Side-chain swaps in a minibinder against a Saprospira protein

A tryptophan on one of the target's helices is the most distinctive residue of this site, which also includes leucines, a glutamate, a lysine and two loop arginines. The target is a Type I restriction enzyme R protein N-terminal domain-containing protein from Saprospira, possibly just one domain of it. All structures here are computed models, and every outcome is a prediction drawn from them, not a measurement.

Target sequence: MKSLEVPLLAYQEQLQIRTEGEQKQIFDPVRRKWLVLQAEEWLRQLWIQYLKTEKAYPFSKMQVEKGLAVYGQKRRTDLLLFDKNTQPLVLFELKAPRQSLNAVVLDQIMRYNSSLQMPYLIISNGRQNYGFVWNPKLKEYEVLGEIPFYAEN

Starting minibinder, 66 residues: QEEVTITVRREGIFIAAEWTLNGVTGTLYLRDPDNSWTRKSLKDFLKEVLPDVPDELIDRAVDELQ

Structure prediction before any mutation:
Amino acid sequence: MKSLEVPLLAYQEQLQIRTEGEQKQIFDPVRRKWLVLQAEEWLRQLWIQYLKTEKAYPFSKMQVEKGLAVYGQKRRTDLLLFDKNTQPLVLFELKAPRQSLNAVVLDQIMRYNSSLQMPYLIISNGRQNYGFVWNPKLKEYEVLGEIPFYAEN
Amino acid sequence: QEEVTITVRREGIFIAAEWTLNGVTGTLYLRDPDNSWTRKSLKDFLKEVLPDVPDELIDRAVDELQ
Repeated sequence: MKSLEVPLLAYQEQLQIRTEGEQKQIFDPVRRKWLVLQAEEWLRQLWIQYLKTEKAYPFSKMQVEKGLAVYGQKRRTDLLLFDKNTQPLVLFELKAPRQSLNAVVLDQIMRYNSSLQMPYLIISNGRQNYGFVWNPKLKEYEVLGEIPFYAEN
Repeated sequence: QEEVTITVRREGIFIAAEWTLNGVTGTLYLRDPDNSWTRKSLKDFLKEVLPDVPDELIDRAVDELQ
């Protein structure tokens, strides 16, 4: 299975990390607040900086840990991108760096998310990154070669 | 052949962790201007984000940090 080439670590200098007492914190520009620094949040913030810089998504077109209700079922999302018309476009499934992403795991995640019919699905643990595009005729995800750019038109 | 190394050192206001996996090198920088990363917290974080580096090598590299 072909992976996406996403150099997330190139964006580590754009992360805002501070110490508050004995706790390390990281700033989330989408939610405009400081969060406890954990590996999962660190990964999410790298993705946010990459998407802003390389794919031109403004922070106002991103949502973090928000519910998405489709076909009467509510799903909490790790990171969600919207298009210029504020329609859901890209769904992210972010996994811990320790979790290996093999074909079985990827298939389970794709099947779990098929009911949402999101145009694009990105599955990432930070070391392995996979992209998928929804095929409405076959009702399944197909391998994606590149994350779509934010389009103003 | 798999070859794994890691070093951890201070570079100015950063802690720099540099690892090599099968000849491919990566570097992670953690901002620490006030020396507030403890050895425990640094070990815990590096083990979470570098699962391909054996925990023992991370422990040793952090223990050697000045």

Each candidate carries one or two swaps in the binder and is compared with the parent sequence, the best design up to that point.

1. Problem: Binder Phe45, in the first helix, rests against target Leu37 and Trp42, while binder Asp55 grazes target Arg98. What does F45Y+D55S do? Solution: The candidate ranks worse and cannot be placed reliably on the target. A hydroxyl may suit that hydrophobic patch poorly, but neither swap is tested alone.

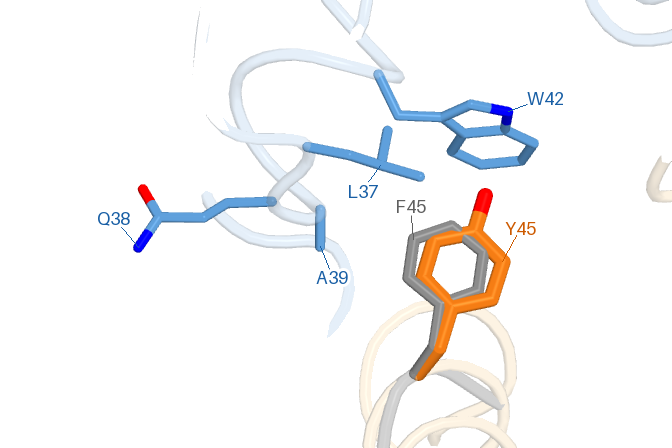
F45Y laid onto the parent's pose near target Leu37 and Trp42, with the old side chain gray, the new one orange and target residues blue. Throughout, dashed lines are the polar contacts of just the one model drawn; the discussion ignores those that don't recur across predictions.

2. Problem: Binder Leu28, on the third strand, touches target Trp42, and binder Glu48 forms a salt bridge with target Arg98. How does L28A+E48K fare? Solution: It scores below the parent, with an uncertain pose. Lost hydrophobic contact or reversed charge could be responsible; this pair cannot separate them.

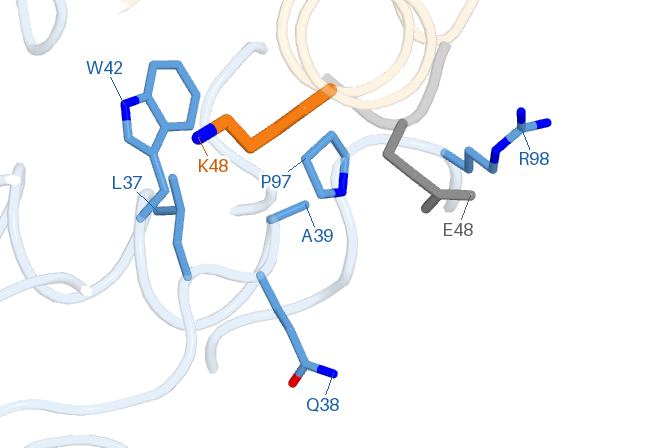
E48K laid onto the parent's pose near target Ala39, Trp42 and Arg98.

3. Problem: Binder Trp19 lies against target Leu9, and the backbone of binder Lys47 hydrogen-bonds to target Arg98. What follows from W19Y+K47Y? Solution: The candidate is predicted to bind better and becomes the parent sequence. Tyr19 only brushes Leu9, Tyr47 has no consistent contact, and binder Leu28 now reaches Leu9. The smaller ring may make room for that, though neither swap can be credited alone.

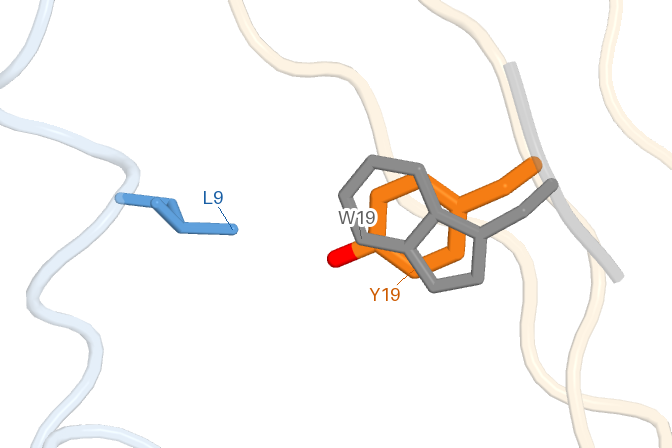
W19Y beside target Leu9.

4. Problem: Binder Leu30, on the third strand, has no consistent target contact. What is the effect of L30F? Solution: The swap is predicted to be deleterious, and the binder's placement becomes unclear. The contacts offer no explanation.

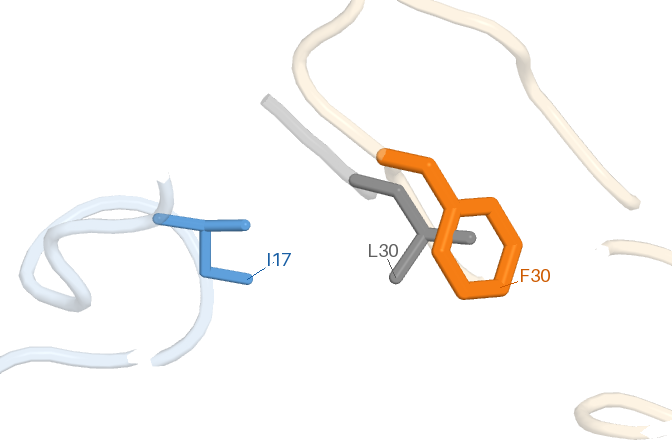
L30F near target Ile17.

5. Problem: Binder Pro51 sits in a loop against target Arg98 and Arg127. How does P51D compare? Solution: It ranks far worse, with no dependable pose. Although aspartate complements arginine in charge, proline's compact ring and constrained backbone probably matter more here.

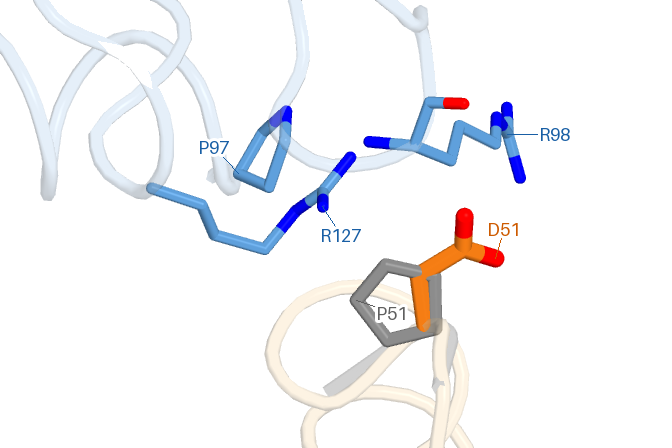
P51D laid onto the parent's pose by target Pro97, Arg98 and Arg127.

6. Problem: Binder Leu28 now touches both target Leu9 and Trp42. What happens with L28W? Solution: The candidate is predicted to bind far worse and finds no settled position. An indole is plausibly too bulky for the space between those residues.

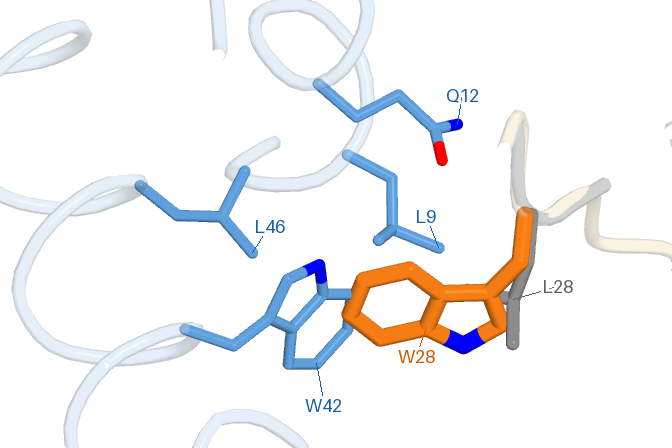
L28W laid onto the parent's pose among target Leu9, Gln12, Trp42 and Leu46.

7. Problem: With the same binder Leu28 between target Leu9 and Trp42, how does L28N do? Solution: It scores far below the parent, and its pose is unresolved. Asparagine is near leucine in size but polar, so the position seems to need hydrophobic character as well as fit.

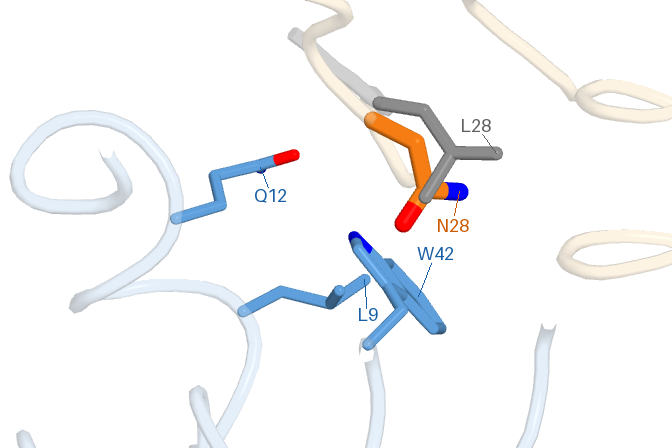
L28N laid onto the parent's pose near target Leu9, Gln12 and Trp42.

8. Problem: Binder Arg31 skims target Leu15, Gln16 and Ile17, and binder Pro51 meets target Arg98 and Arg127. What comes of R31A+P51V? Solution: The pair is predicted to be strongly deleterious, leaving the complex poorly defined. This fits a need for proline, but the arginine's removal may contribute.

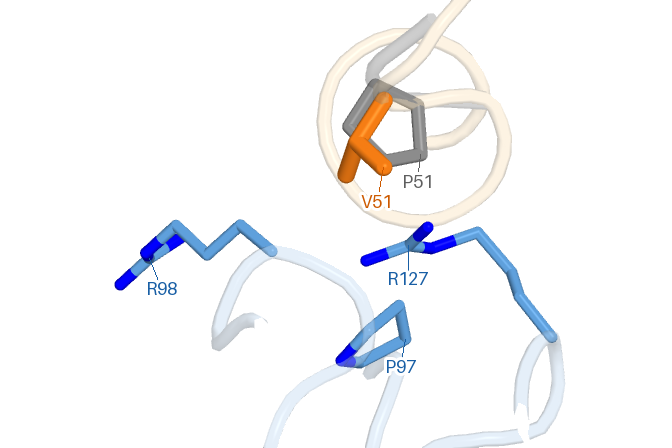
P51V by target Pro97, Arg98 and Arg127.

9. Problem: Binder Asp52, in a loop, forms a salt bridge with target Arg127. Where does D52Y rank? Solution: It ranks far worse, and no trustworthy pose emerges. Tyrosine is larger and uncharged, so losing the ion pair is a likely cause.

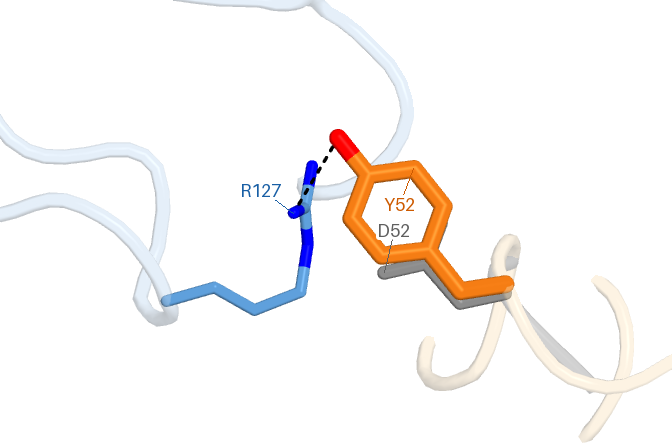
D52Y beside target Arg127.

10. Problem: Binder Tyr29, on the third strand, lies against target Gln12 and Glu13 and makes a backbone hydrogen bond to Gln12. What does Y29K do? Solution: The candidate is predicted to bind far better and is the new parent sequence. Lys29 keeps those contacts and adds a salt bridge with Glu13. Binder Arg31 gains a hydrogen bond to the Glu13 backbone, and binder Ser36 a backbone hydrogen bond to target Lys24. The new charge pair probably helps seat the strand.

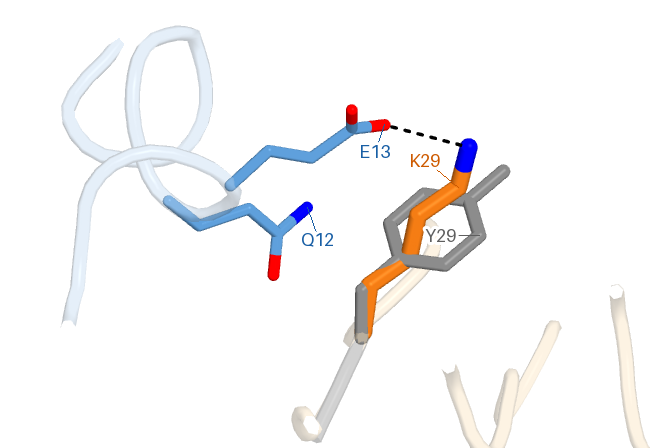
Y29K with target Gln12 and Glu13.

11. Problem: Binder Glu3, in a loop, has no regular target contact, whereas binder Lys29 engages target Gln12 and Glu13. How does E3P+K29R fare? Solution: It scores far below the parent. Arg29 keeps lysine's contacts, salt bridge included, and Pro3 makes no lasting contact. Binder Arg31 loses its bond to the Glu13 backbone, while binder Asp32 pairs with target Lys24. Arginine may disturb its neighbor, or proline the fold; the cause stays open.

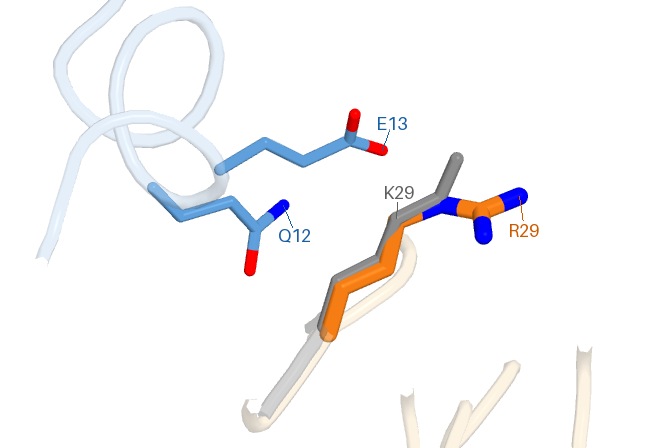
K29R with target Gln12 and Glu13.

12. Problem: Binder Glu48 pairs with target Arg98, and binder Pro51 nestles against target Pro97, Arg98 and Arg127. What is the result of E48Q+P51F? Solution: The candidate ranks far worse. Gln48 turns to target Ala39 and hydrogen-bonds to its backbone, while Phe51 keeps proline's partners. Binder Asp52 loses its bridge to Arg127, and binder Arg31 its bond to the target Glu13 backbone. Phenylalanine may distort the loop, though its effect is not isolated.

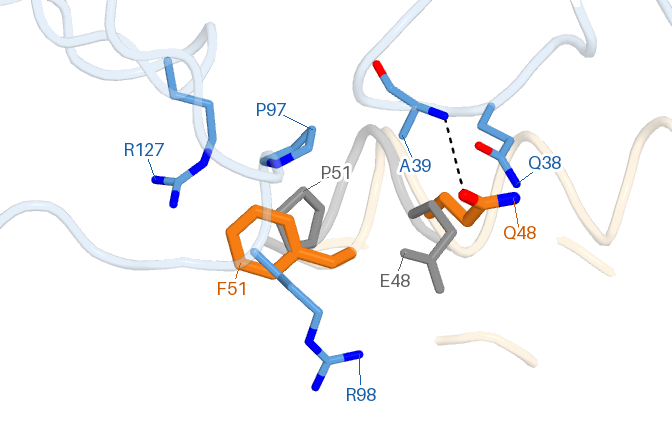
E48Q+P51F near target Ala39, Pro97, Arg98 and Arg127.

13. Problem: In the first helix, binder Glu48 bridges to target Arg98, and binder Val49 touches target Ala39 and Trp42. What about E48N+V49T? Solution: It is predicted to bind far worse. Asn48 only grazes target Ala39, Pro97 and Arg98, while Thr49 retains valine's contacts. Binder Ser36 loses its backbone bond to target Lys24, which pairs with binder Asp32. Both new residues favor helices only weakly and might together unsettle this one.

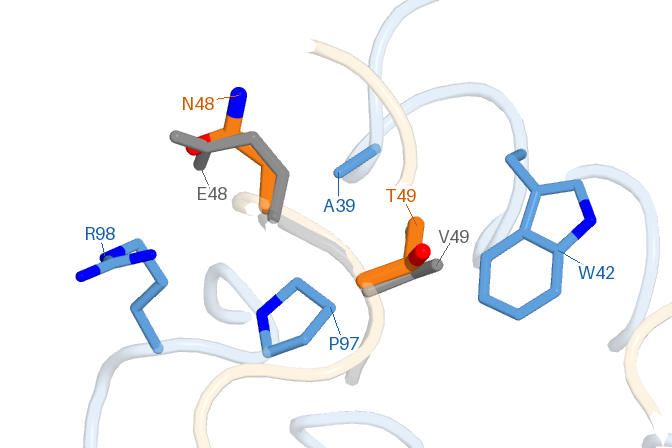
E48N+V49T near target Ala39, Trp42, Pro97 and Arg98.

14. Problem: Binder Gly26, on the third strand, makes no sustained target contact. How does G26K compare? Solution: The swap is predicted to be beneficial and joins the parent sequence. Lys26 lightly touches target Leu9, and binder Leu28 loses its contact there. These changes hardly explain the gain; replacing a flexible glycine may steady the strand.

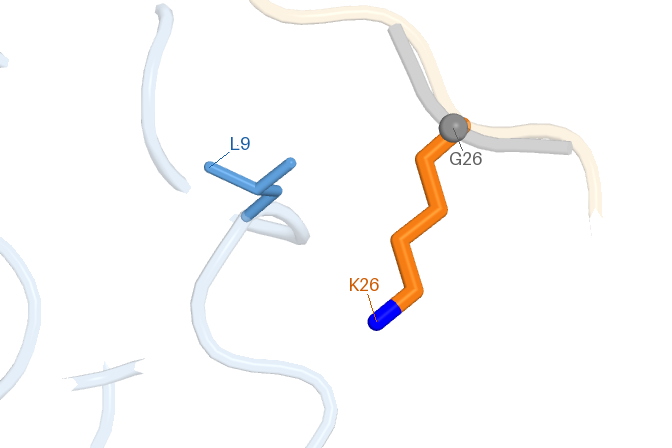
G26K near target Leu9.

15. Problem: In the current parent, the backbone of binder Tyr47 hydrogen-bonds to target Arg98. What does Y47Q do? Solution: It ranks about level, so tyrosine stays. Gln47 makes the same bond, which presumably depends little on the side chain.

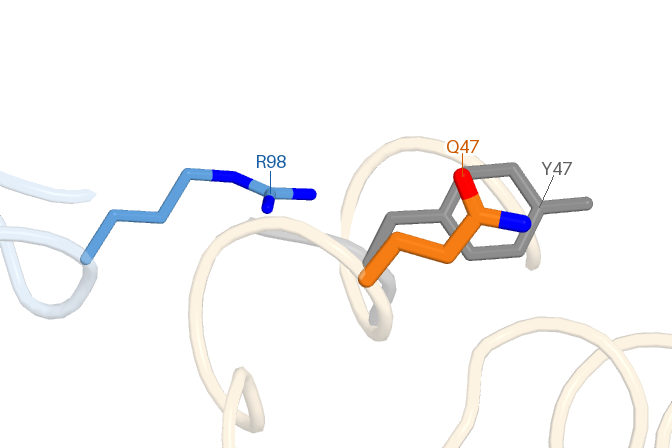
Y47Q beside target Arg98.

16. Problem: Binder Val49 rests on target Ala39 and Trp42. How does V49T do alone? Solution: The swap is predicted to be neutral and is not kept. Threonine preserves both contacts, probably because it shares valine's shape. The drop in candidate 13 therefore points to E48N or the combination, although the parent differed.

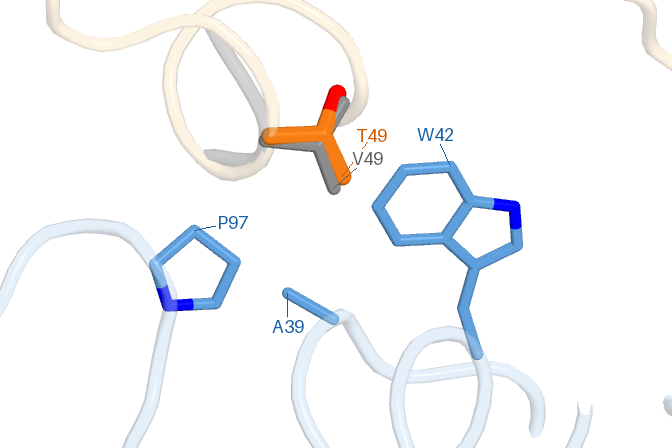
V49T near target Ala39, Trp42 and Pro97.

17. Problem: At the same contact of binder Val49 with target Ala39 and Trp42, what does V49M do? Solution: The candidate scores below the parent. Met49 keeps both partners and reaches target Pro97, and binder Leu30 now touches Trp42. Despite the added contacts, the longer side chain may crowd this spot.

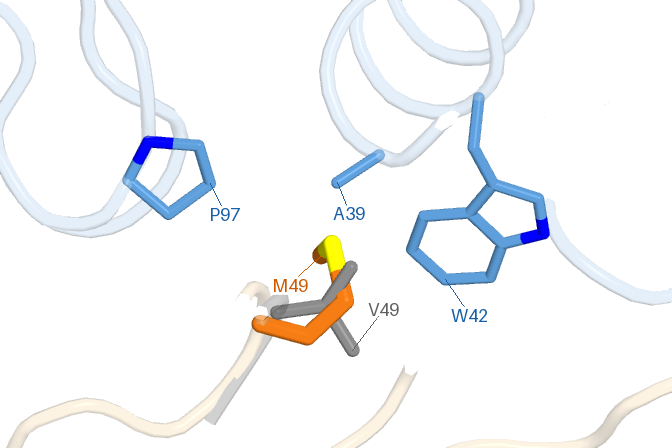
V49M near target Ala39, Trp42 and Pro97.

18. Problem: Binder Glu48 forms a salt bridge with target Arg98. What is the effect of E48K alone? Solution: It ranks about the same, and the parent stands. Lys48 merely brushes target Ala39, Pro97 and Arg98, so the bridge appears dispensable. That makes L28A the likelier cause in candidate 2, albeit in another background.

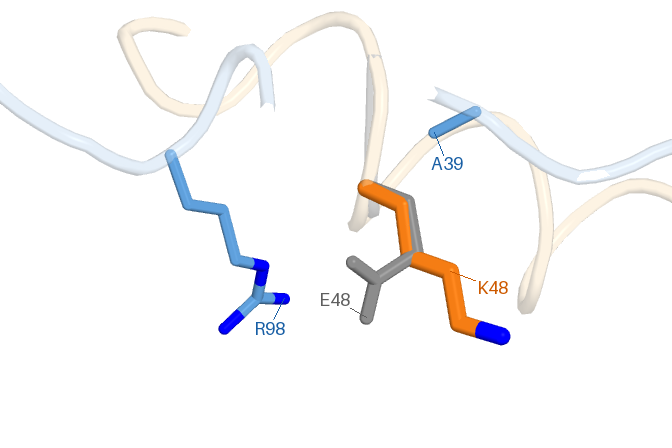
E48K near target Ala39 and Arg98.

The best design overall is candidate 14, carrying W19Y+G26K+Y29K+K47Y. It is predicted to bind far better than the starting design, and its interface is modeled with confidence.

Final sequence: QEEVTITVRREGIFIAAEYTLNGVTKTLKLRDPDNSWTRKSLKDFLYEVLPDVPDELIDRAVDELQ

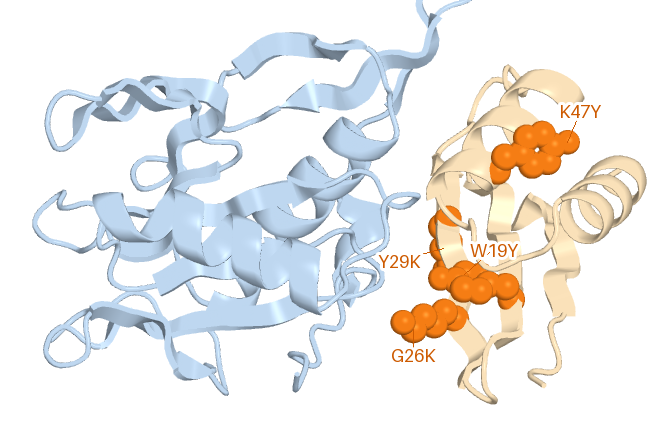
The whole final complex, with the target pale blue, the binder pale orange and side chains that differ from the start as orange spheres.

The predictions favor a binder that covers target Trp42 with well-fitted side chains: leucine at binder position 28, a small branched valine or threonine at 49, and the retained Phe45, which also meets target Leu37. Along the third strand, they favor lysine at 29 opposite target Glu13, backbone bonds from 27 and 29 to target Gln12, and lysine over glycine at 26. Binder Arg31 bonds to the backbone of target Glu13 and Leu15, while binder Ser36 and Trp37, never varied, hold the region around target Thr19, Lys24 and Leu37.

At the target's arginines, the models favor keeping binder Pro51 against Arg98 and Arg127, with Asp52 supplying a negative charge for Arg127. Binder position 47 accepts glutamine and 48 accepts lysine with little predicted change. The swaps to avoid in the binder, on these predictions, are bulky or polar residues at 28, phenylalanine at 30, methionine at 49, tyrosine at 52 and the replacements tried for Pro51.